# Swapping side chains on a minibinder for a Cytophagia DUF4468 protein

The target is a DUF4468 domain-containing protein from Cytophagia.

Target sequence: MKRSLIYLALFFSSGWAVAQNSAELEKRNGFKDIKLGTPIDSIKGATFKSESTNKEGQLSKIYAVDYPVYKNIGDIIVEAVELTTYKGLIYIIKVVTVKDTRLMKGMELALGKSEWDLRNEQYFWKSENLILTFKAVEKDKIELTYTSFPILKKMKDDKKKEVENIADDF

Starting minibinder: NPMTNEEIQALGERIKETGSEELLKELVRQIKLKDPEDRAKLVRFAEHLFYWHVEPKILALFRKYMQ

The two are predicted to dock like this:
């Protein structure tokens, strides 16, 4: 009986601690109706902001989104939405909010228990095809970041092809 | 017996669930045994854990005990 109660207590605690809803994260695949892997041209209120080129010469374009539906998460103010694209496809969604503890409560209600990444010092939820991170930024804000694994893989594969094409010409 | 970083994180989750001051004191003791780099990371872990998931009094006690 004592050992059974200990196992039940540990199991109960562990079961709650491990219960991420990866299927729900996978199903949502983004912020509101903005979905990872979709064309930037489909996003209302997106305006080109800047470019970046990684060390491998691959171009990403960054867009700011200004449209009413994205300005709130319930009563929590969204201060910025940024989309990063590769070849016109969205692979990073960044959402900056005011710091509000209701945000974490709502995210855990929808996506299950968050996990803490000790190395990167942020919370995360992860599924087969994406990761959502929750990071305190500045003194008073939260940055949510959705990142697509399939598009990151496409970037890696495209880089490999470019190197192979160069090798074939020498 | 010093805990691993993973065991310390699990202890933090236990405090989140129970509100136990006894476990909180043990968490503080274990964090203080860590090398400075790991100690700093675990302090930030605990502060975020208590801020986002627990009532403000636990965070205040944690900060007090860490002094």
């Amino acid at each position: 009986m004592k050992r059974s109660l200990i196992y039940l207590a540990l199991f109960f605690s562990s079961g709650w601690a491990v219960a991420q809803n990866s299927a729900e994260l996978e199903k949502r695949n983004g912020f509101k109706d903005i979905k990872l892997g979709t064309p930037i041209d489909s996003i209302k209120g997106a305006t080109f902001k800047s470019e970046s080129t990684n060390k491998e010469g691959q171009l990403s374009k960054i867009y700011a989104v200004d449209y009413p539906v994205y300005k709130n998460i319930g009563d929590i103010i969204v201060e910025a939405v940024e989309l990063t694209t590769y070849k016109g496809l969205i692979y990073i969604i960044k959402v900056v909010t005011v710091k509000d503890t209701r945000l974490m409560k709502g995210m855990e209600l929808a996506l299950g228990k968050s996990e803490w990444d000790l190395r990167n010092e942020q919370y995360f939820w992860k599924s087969e095809n994406l990761i959502l991170t929750f990071k305190a930024v500045e003194k008073d804000k939260i940055e949510l970041t959705y990142t697509s694994f399939p598009i990151l893989k496409k970037m890696k594969d495209d880089k490999k092809k470019e190197v192979e094409n160069i090798a074939d010409d020498f | 017996n010093p805990m691993t970083n993973e065991e310390i994180q699990a202890l933090g989750e236990r405090i989140k669930e129970t509100g136990s001051e006894e476990l909180l004191k043990e968490l503080v003791r274990q964090i203080k045994l860590k090398d400075p780099e790991d100690r700093a990371k675990l302090v930030r872990f605990a502060e975020h854990l208590f801020y986002w998931h627990v009532e403000p009094k636990i965070l205040a006690l944690f900060r007090k005990y860490m002094q």

All structures and binding effects here are computed, and only experiments could confirm them.

## K16Q

Problem: What happens when the binder's Lys16, on helix 1, becomes glutamine?

Solution: K16Q is predicted to improve binding. The lysine only grazes the target's Glu108, and glutamine makes no lasting contact. Elsewhere, the binder's Lys41 loses its bonds to the target's Arg119 and Glu121, so the contacts don't explain the gain. This mutant becomes the baseline.

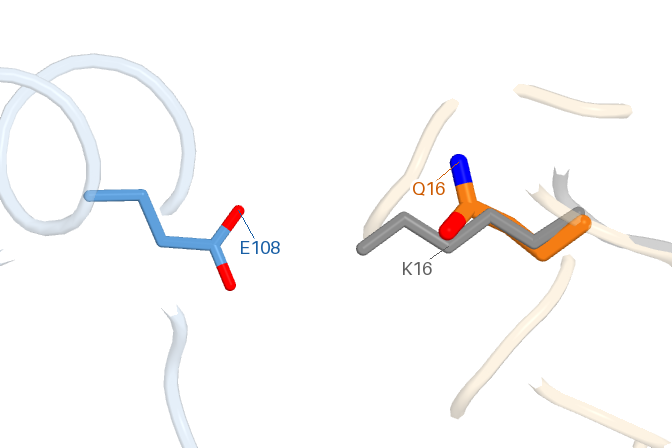
K16Q near the target's Glu108, with the old side chain gray, the new one orange and target residues blue. Here and below, any dashes link polar atoms that lie close in one sampled model; some don't hold up in repeat predictions, and the text doesn't count them.

## L42A+H48F

Problem: Can helix 3 take a smaller residue at 42 and a phenyl ring at 48?

Solution: Predicted affinity falls sharply. In the baseline, Leu42 rests on the target's Leu118 and His48 on its Trp116. The mutant has no reliable docked structure, and either swap could be responsible.

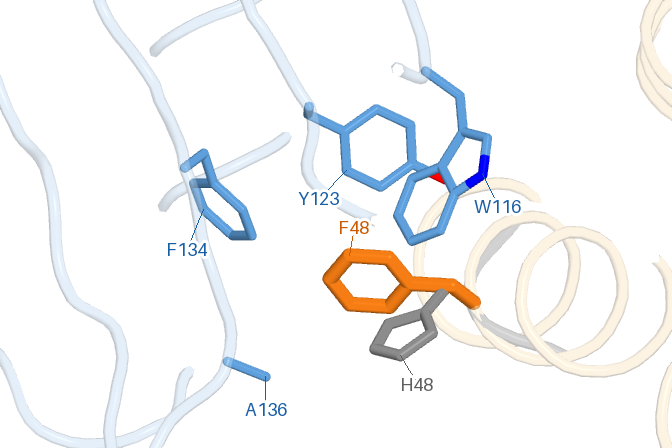
H48F laid onto the baseline pose, near the target's Trp116, Tyr123 and Phe134.

## H48A+K64R

Problem: What about alanine at 48, with arginine at 64 on helix 4?

Solution: This mutant outperforms in silico. Ala48 still packs against the target's Trp116, suggesting that a methyl group suffices there, while neither residue at 64 holds a contact. The binder's Trp52 gains packing on the target's Asp100, though its Asn5 and Leu42 ease off Leu118. The credit can't be divided, and both swaps join the baseline.

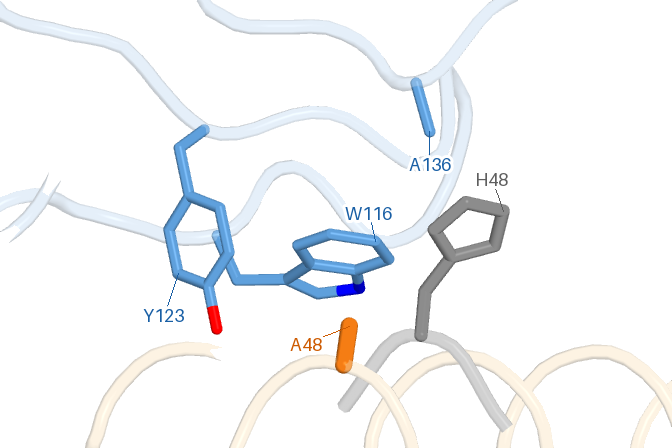
H48A beside the target's Trp116, Tyr123 and Ala136.

## N5H+F45H

Problem: How do histidines fare at 5 on helix 1 and 45 on helix 3?

Solution: They are predicted to impair binding severely. His5 packs on the target's Leu118, which Asn5 only brushed, and His45 meets its Trp116 as Phe45 did. However, the binder's Gln9 loses its hydrogen bond to the Trp116 backbone. The smaller, more polar ring at 45 may also suit tryptophan less well.

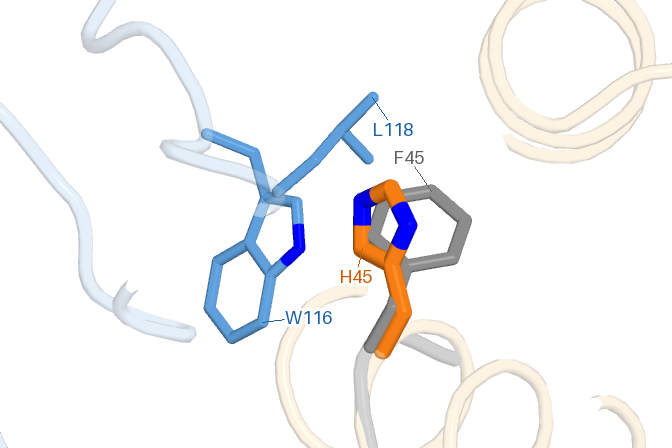
F45H with the target's Trp116 and Leu118.

## W52F+H53F

Problem: Can phenylalanine stand in for both Trp52 and His53 on helix 3?

Solution: The mutant underperforms badly in silico. Trp52 normally nestles among the target's Lys99, Asp100, Thr101, Met104, Phe134 and Ile142, while His53 hydrogen-bonds to its Glu108 and leans on Tyr123. No dependable pose remains, perhaps because phenylalanine is smaller than tryptophan and cannot supply histidine's hydrogen bond.

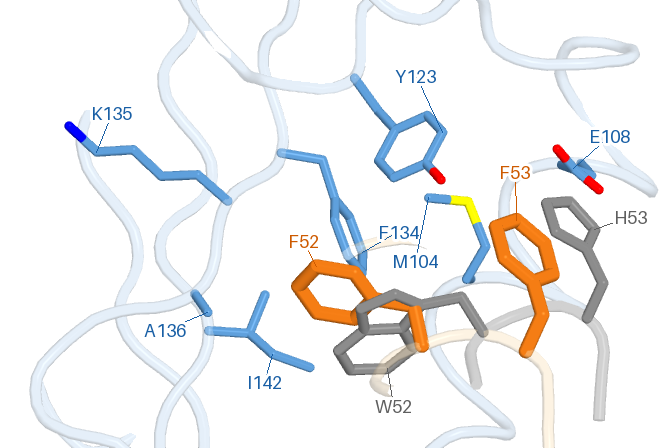
W52F+H53F with target residues including Met104, Glu108, Tyr123 and Phe134.

## Q9A+A48R

Problem: What follows from trimming Gln9 on helix 1 and putting arginine at 48?

Solution: Predicted affinity drops steeply, and the docking becomes uncertain. Baseline Gln9 hydrogen-bonds to the target's Trp116 backbone and packs on Trp116 and Leu118. Alanine cannot make that side-chain bond, and a long, charged arginine may fit poorly where Ala48 meets Trp116.

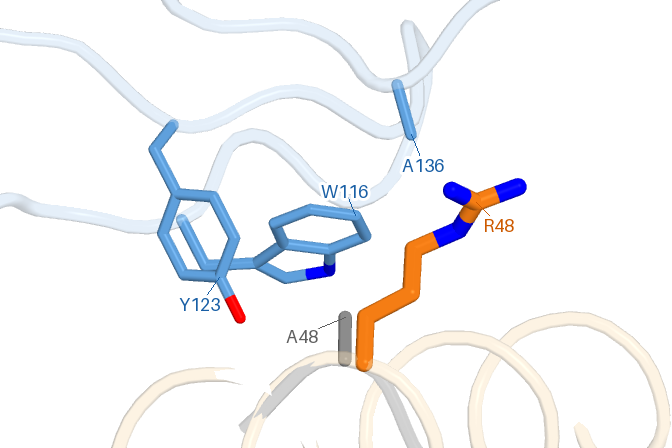
A48R near the target's Trp116, Tyr123 and Ala136.

## L42E+V54A

Problem: How does the binder respond to an acid at 42 and alanine at loop position 54?

Solution: The pair is predicted to impair binding greatly. Glu42, like the leucine, just skims the target's Leu118, but Ala54 gives up valine's packing on its Thr101. The binder's Gln9 also loses its hydrogen bond and its packing on Leu118, so the cost may be spread across both helices and the loop.

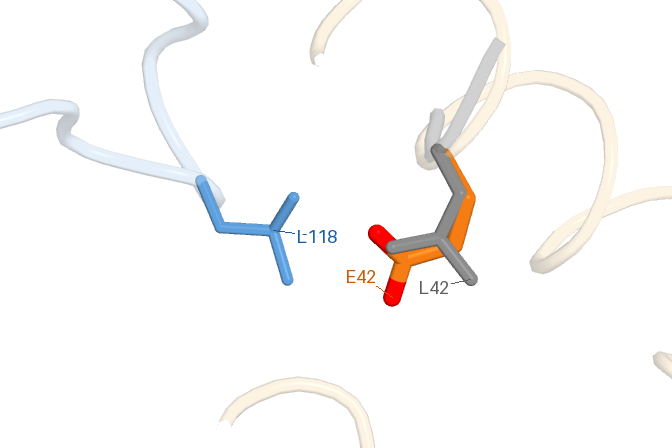
L42E near the target's Leu118, with the old binder laid onto the new pose.

## K41E+A48L

Problem: What if helix 3 reverses the charge at 41 and carries leucine at 48?

Solution: Predicted affinity plunges, leaving no trustworthy pose. Lys41 lies lightly against the target's Leu118, Arg119 and Glu121, so a glutamate there might repel Glu121. Leucine might also crowd the target's Trp116, where alanine fits.

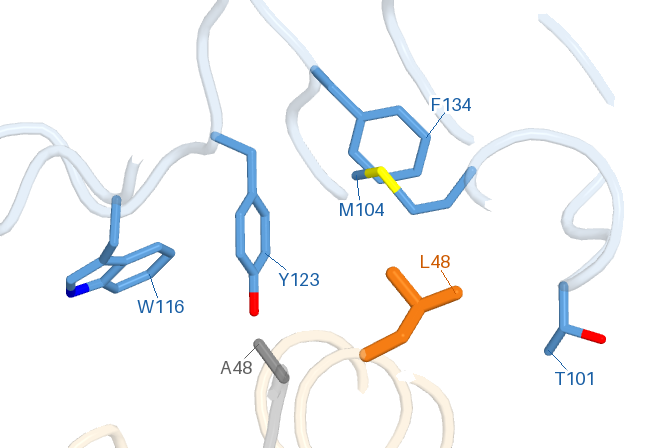
A48L with target residues including Met104, Trp116 and Tyr123.

## L42W+L49F

Problem: What do aromatics do in place of these helix 3 leucines?

Solution: The mutant underperforms by a wide margin in silico. Trp42 turns a glancing touch on the target's Leu118 into packing, while the binder's Gln9 loses its own packing there. Phe49 retains the backbone hydrogen bond to the target's Tyr123. These modest shifts don't account for so large a drop.

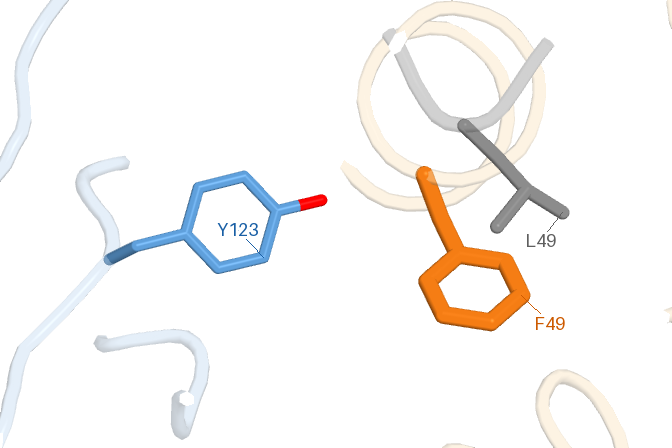
L49F beside the target's Tyr123.

## I15T+L27F

Problem: Does it matter if Ile15 on helix 1 becomes threonine and Leu27 on helix 2 becomes phenylalanine?

Solution: Predicted affinity rises. Neither position steadily touches the target before or after. Yet the binder's Glu6 now packs on the target's Leu118, and its Glu17 forms a salt bridge with the target's Lys113. Both are on helix 1, which the swaps may subtly reposition. The pair enters the baseline.

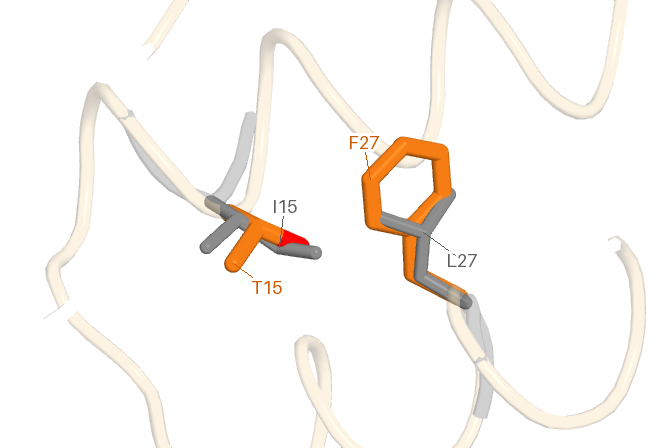
I15T+L27F, with the old binder laid onto the new pose and no target residue close enough to draw.

## D35N+A46G

Problem: What comes of neutralizing loop residue Asp35 and putting glycine at 46 in helix 3?

Solution: Predicted affinity holds about level. Both positions stay clear of the target, and packing on its Leu118 passes from the binder's Glu6 to Leu42. The baseline stands.

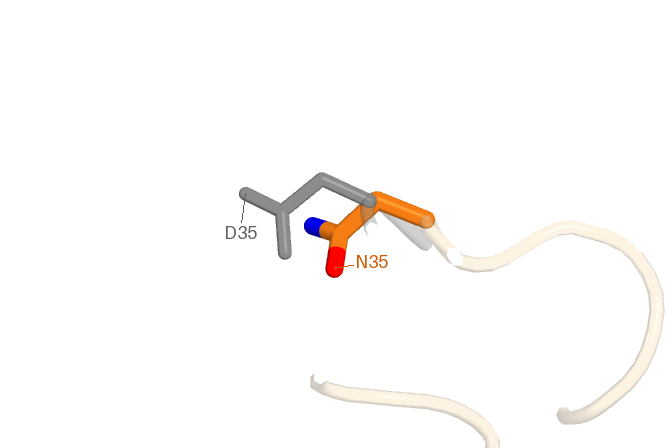
D35N, with no target residue nearby.

## I58M

Problem: How does methionine compare with Ile58 on helix 4?

Solution: The mutant performs about the same in silico and isn't kept. Neither hydrophobic side chain has a lasting target contact, which may explain the indifference.

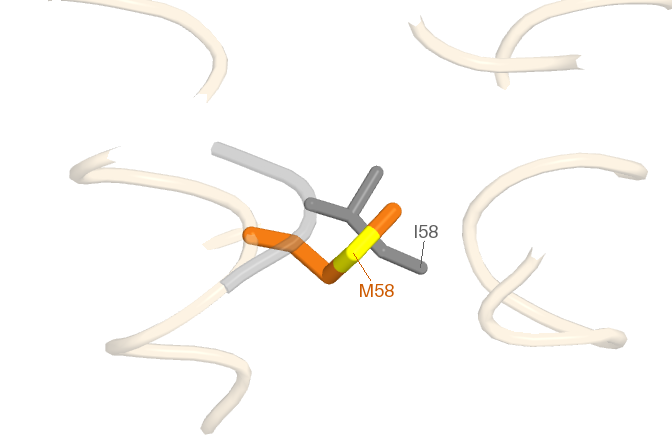
I58M, with no target residue in range.

## D35N

Problem: What does D35N do alone?

Solution: Predicted binding is essentially unchanged, as is the baseline. Neither the acid nor the amide engages the target, so this loop charge appears dispensable.

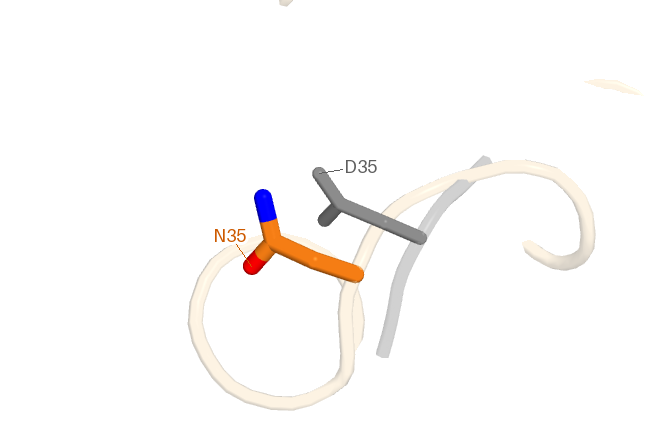
D35N alone, away from target residues.

## A48S+W52S

Problem: Can helix 3 carry serines at 48 and 52?

Solution: They are predicted to impair binding drastically, and no convincing complex forms. Ser48 puts a hydroxyl where alanine meets the target's Trp116. Ser52 probably leaves empty the space that tryptophan fills by the target's Met104, Phe134 and Ile142, though neither swap is tested alone.

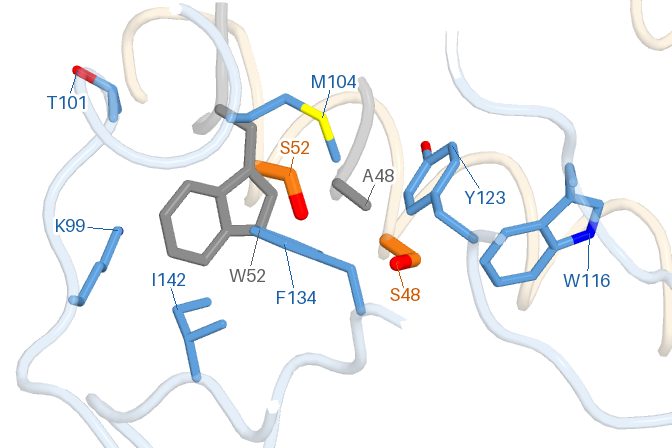
A48S+W52S with target residues including Met104, Trp116, Phe134 and Ile142.

## N1S+E6D

Problem: What about serine at the binder's N-terminus and a shorter acid at 6?

Solution: Predicted affinity barely moves. Position 1 stays free of the target. Asp6 lacks glutamate's contact with the target's Leu118, and the binder's Gln9 slips off it too, but its Asn5, Lys41 and Leu42 move in, perhaps compensating. Neither swap is adopted.

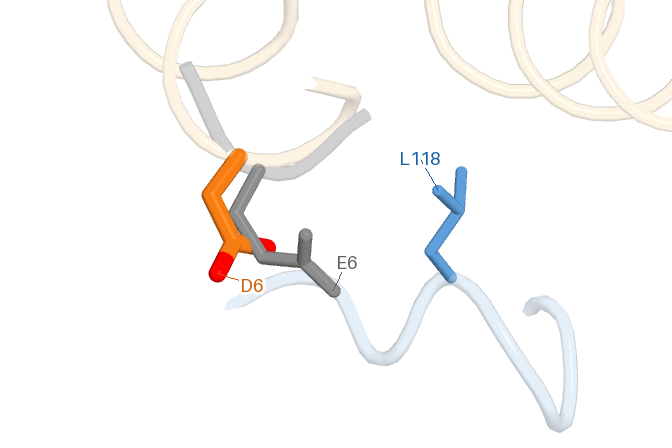
E6D near the target's Leu118.

## Q9R+L49I

Problem: How does arginine at 9 fare alongside isoleucine at 49?

Solution: This mutant heavily underperforms in silico. Arg9 still packs on the target's Trp116 and Leu118 but lacks glutamine's hydrogen bond to the Trp116 backbone. Ile49 keeps its backbone bond to the target's Tyr123. The missing bond is a plausible cause, although a β-branched isoleucine could also disturb helix 3.

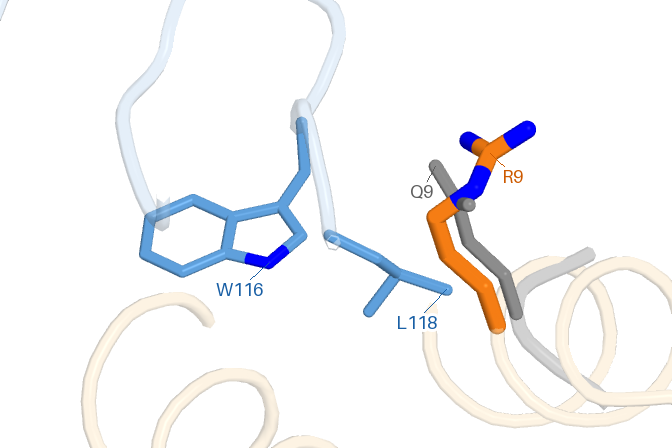
Q9R with the target's Trp116 and Leu118.

## E17Q+F45I

Problem: What happens when Glu17 loses its charge and Phe45 its ring?

Solution: Predicted affinity collapses, with no credible pose to inspect. Glutamine cannot reproduce Glu17's salt bridge to the target's Lys113, and isoleucine has no flat aromatic face to offer its Trp116. Either loss could contribute.

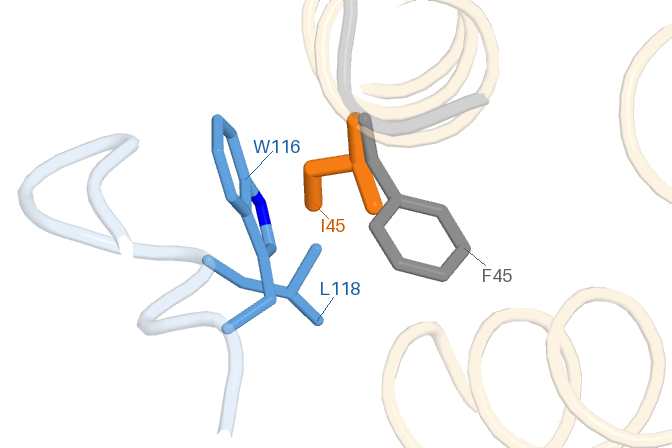
F45I laid onto the baseline pose, near the target's Trp116 and Leu118.

## N5W

Problem: What does tryptophan do at position 5 on helix 1?

Solution: N5W is predicted to impair binding. Trp5 packs on the target's Leu118, which asparagine only grazed, but the binder's Glu6 loses its contact there and its Gln9 stops packing on the target's Trp116. The bulky ring seems to displace its neighbors, so the baseline stays.

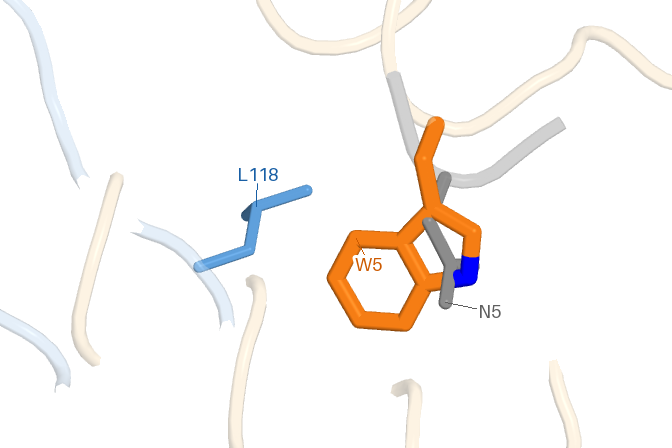
N5W against the target's Leu118.

## What this target wants from a binder

The best design carries I15T+K16Q+L27F+H48A+K64R. It far outperforms the start in silico, with a confidently modelled interface.

Final sequence: NPMTNEEIQALGERTQETGSEELLKEFVRQIKLKDPEDRAKLVRFAEALFYWHVEPKILALFRRYMQ

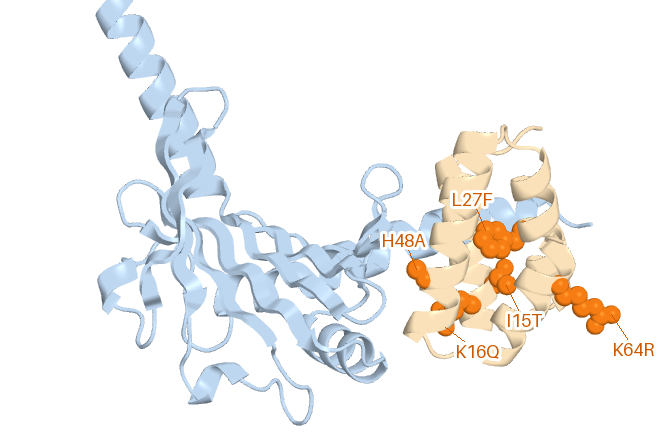
The final complex, with the target pale blue, the binder pale orange and the changed side chains as orange spheres.

On helix 3, the predictions favor a large aromatic, Trp52, against the target's Met104, Phe134 and Ile142, with His53 hydrogen-bonding to its Glu108. The target's Trp116 appears to suit an aromatic Phe45 and a small, nonpolar Ala48. The binder's Arg44 pairs with the target's Glu121, its Leu49 backbone bonds to Tyr123, and its Tyr51 and Val54 cover Thr101.

On helix 1, they favor Gln9, whose amide bonds to the target's Trp116 backbone, and an acid at 17 facing its Lys113. Positions without direct contacts also deserve a look, as I15T+L27F suggests.

The predictions argue against shrinking Trp52, replacing Gln9 or Phe45, enlarging Ala48, or pushing bulky rings toward the target's Leu118. Most of that evidence comes from paired swaps, so the role of each single position remains an inference.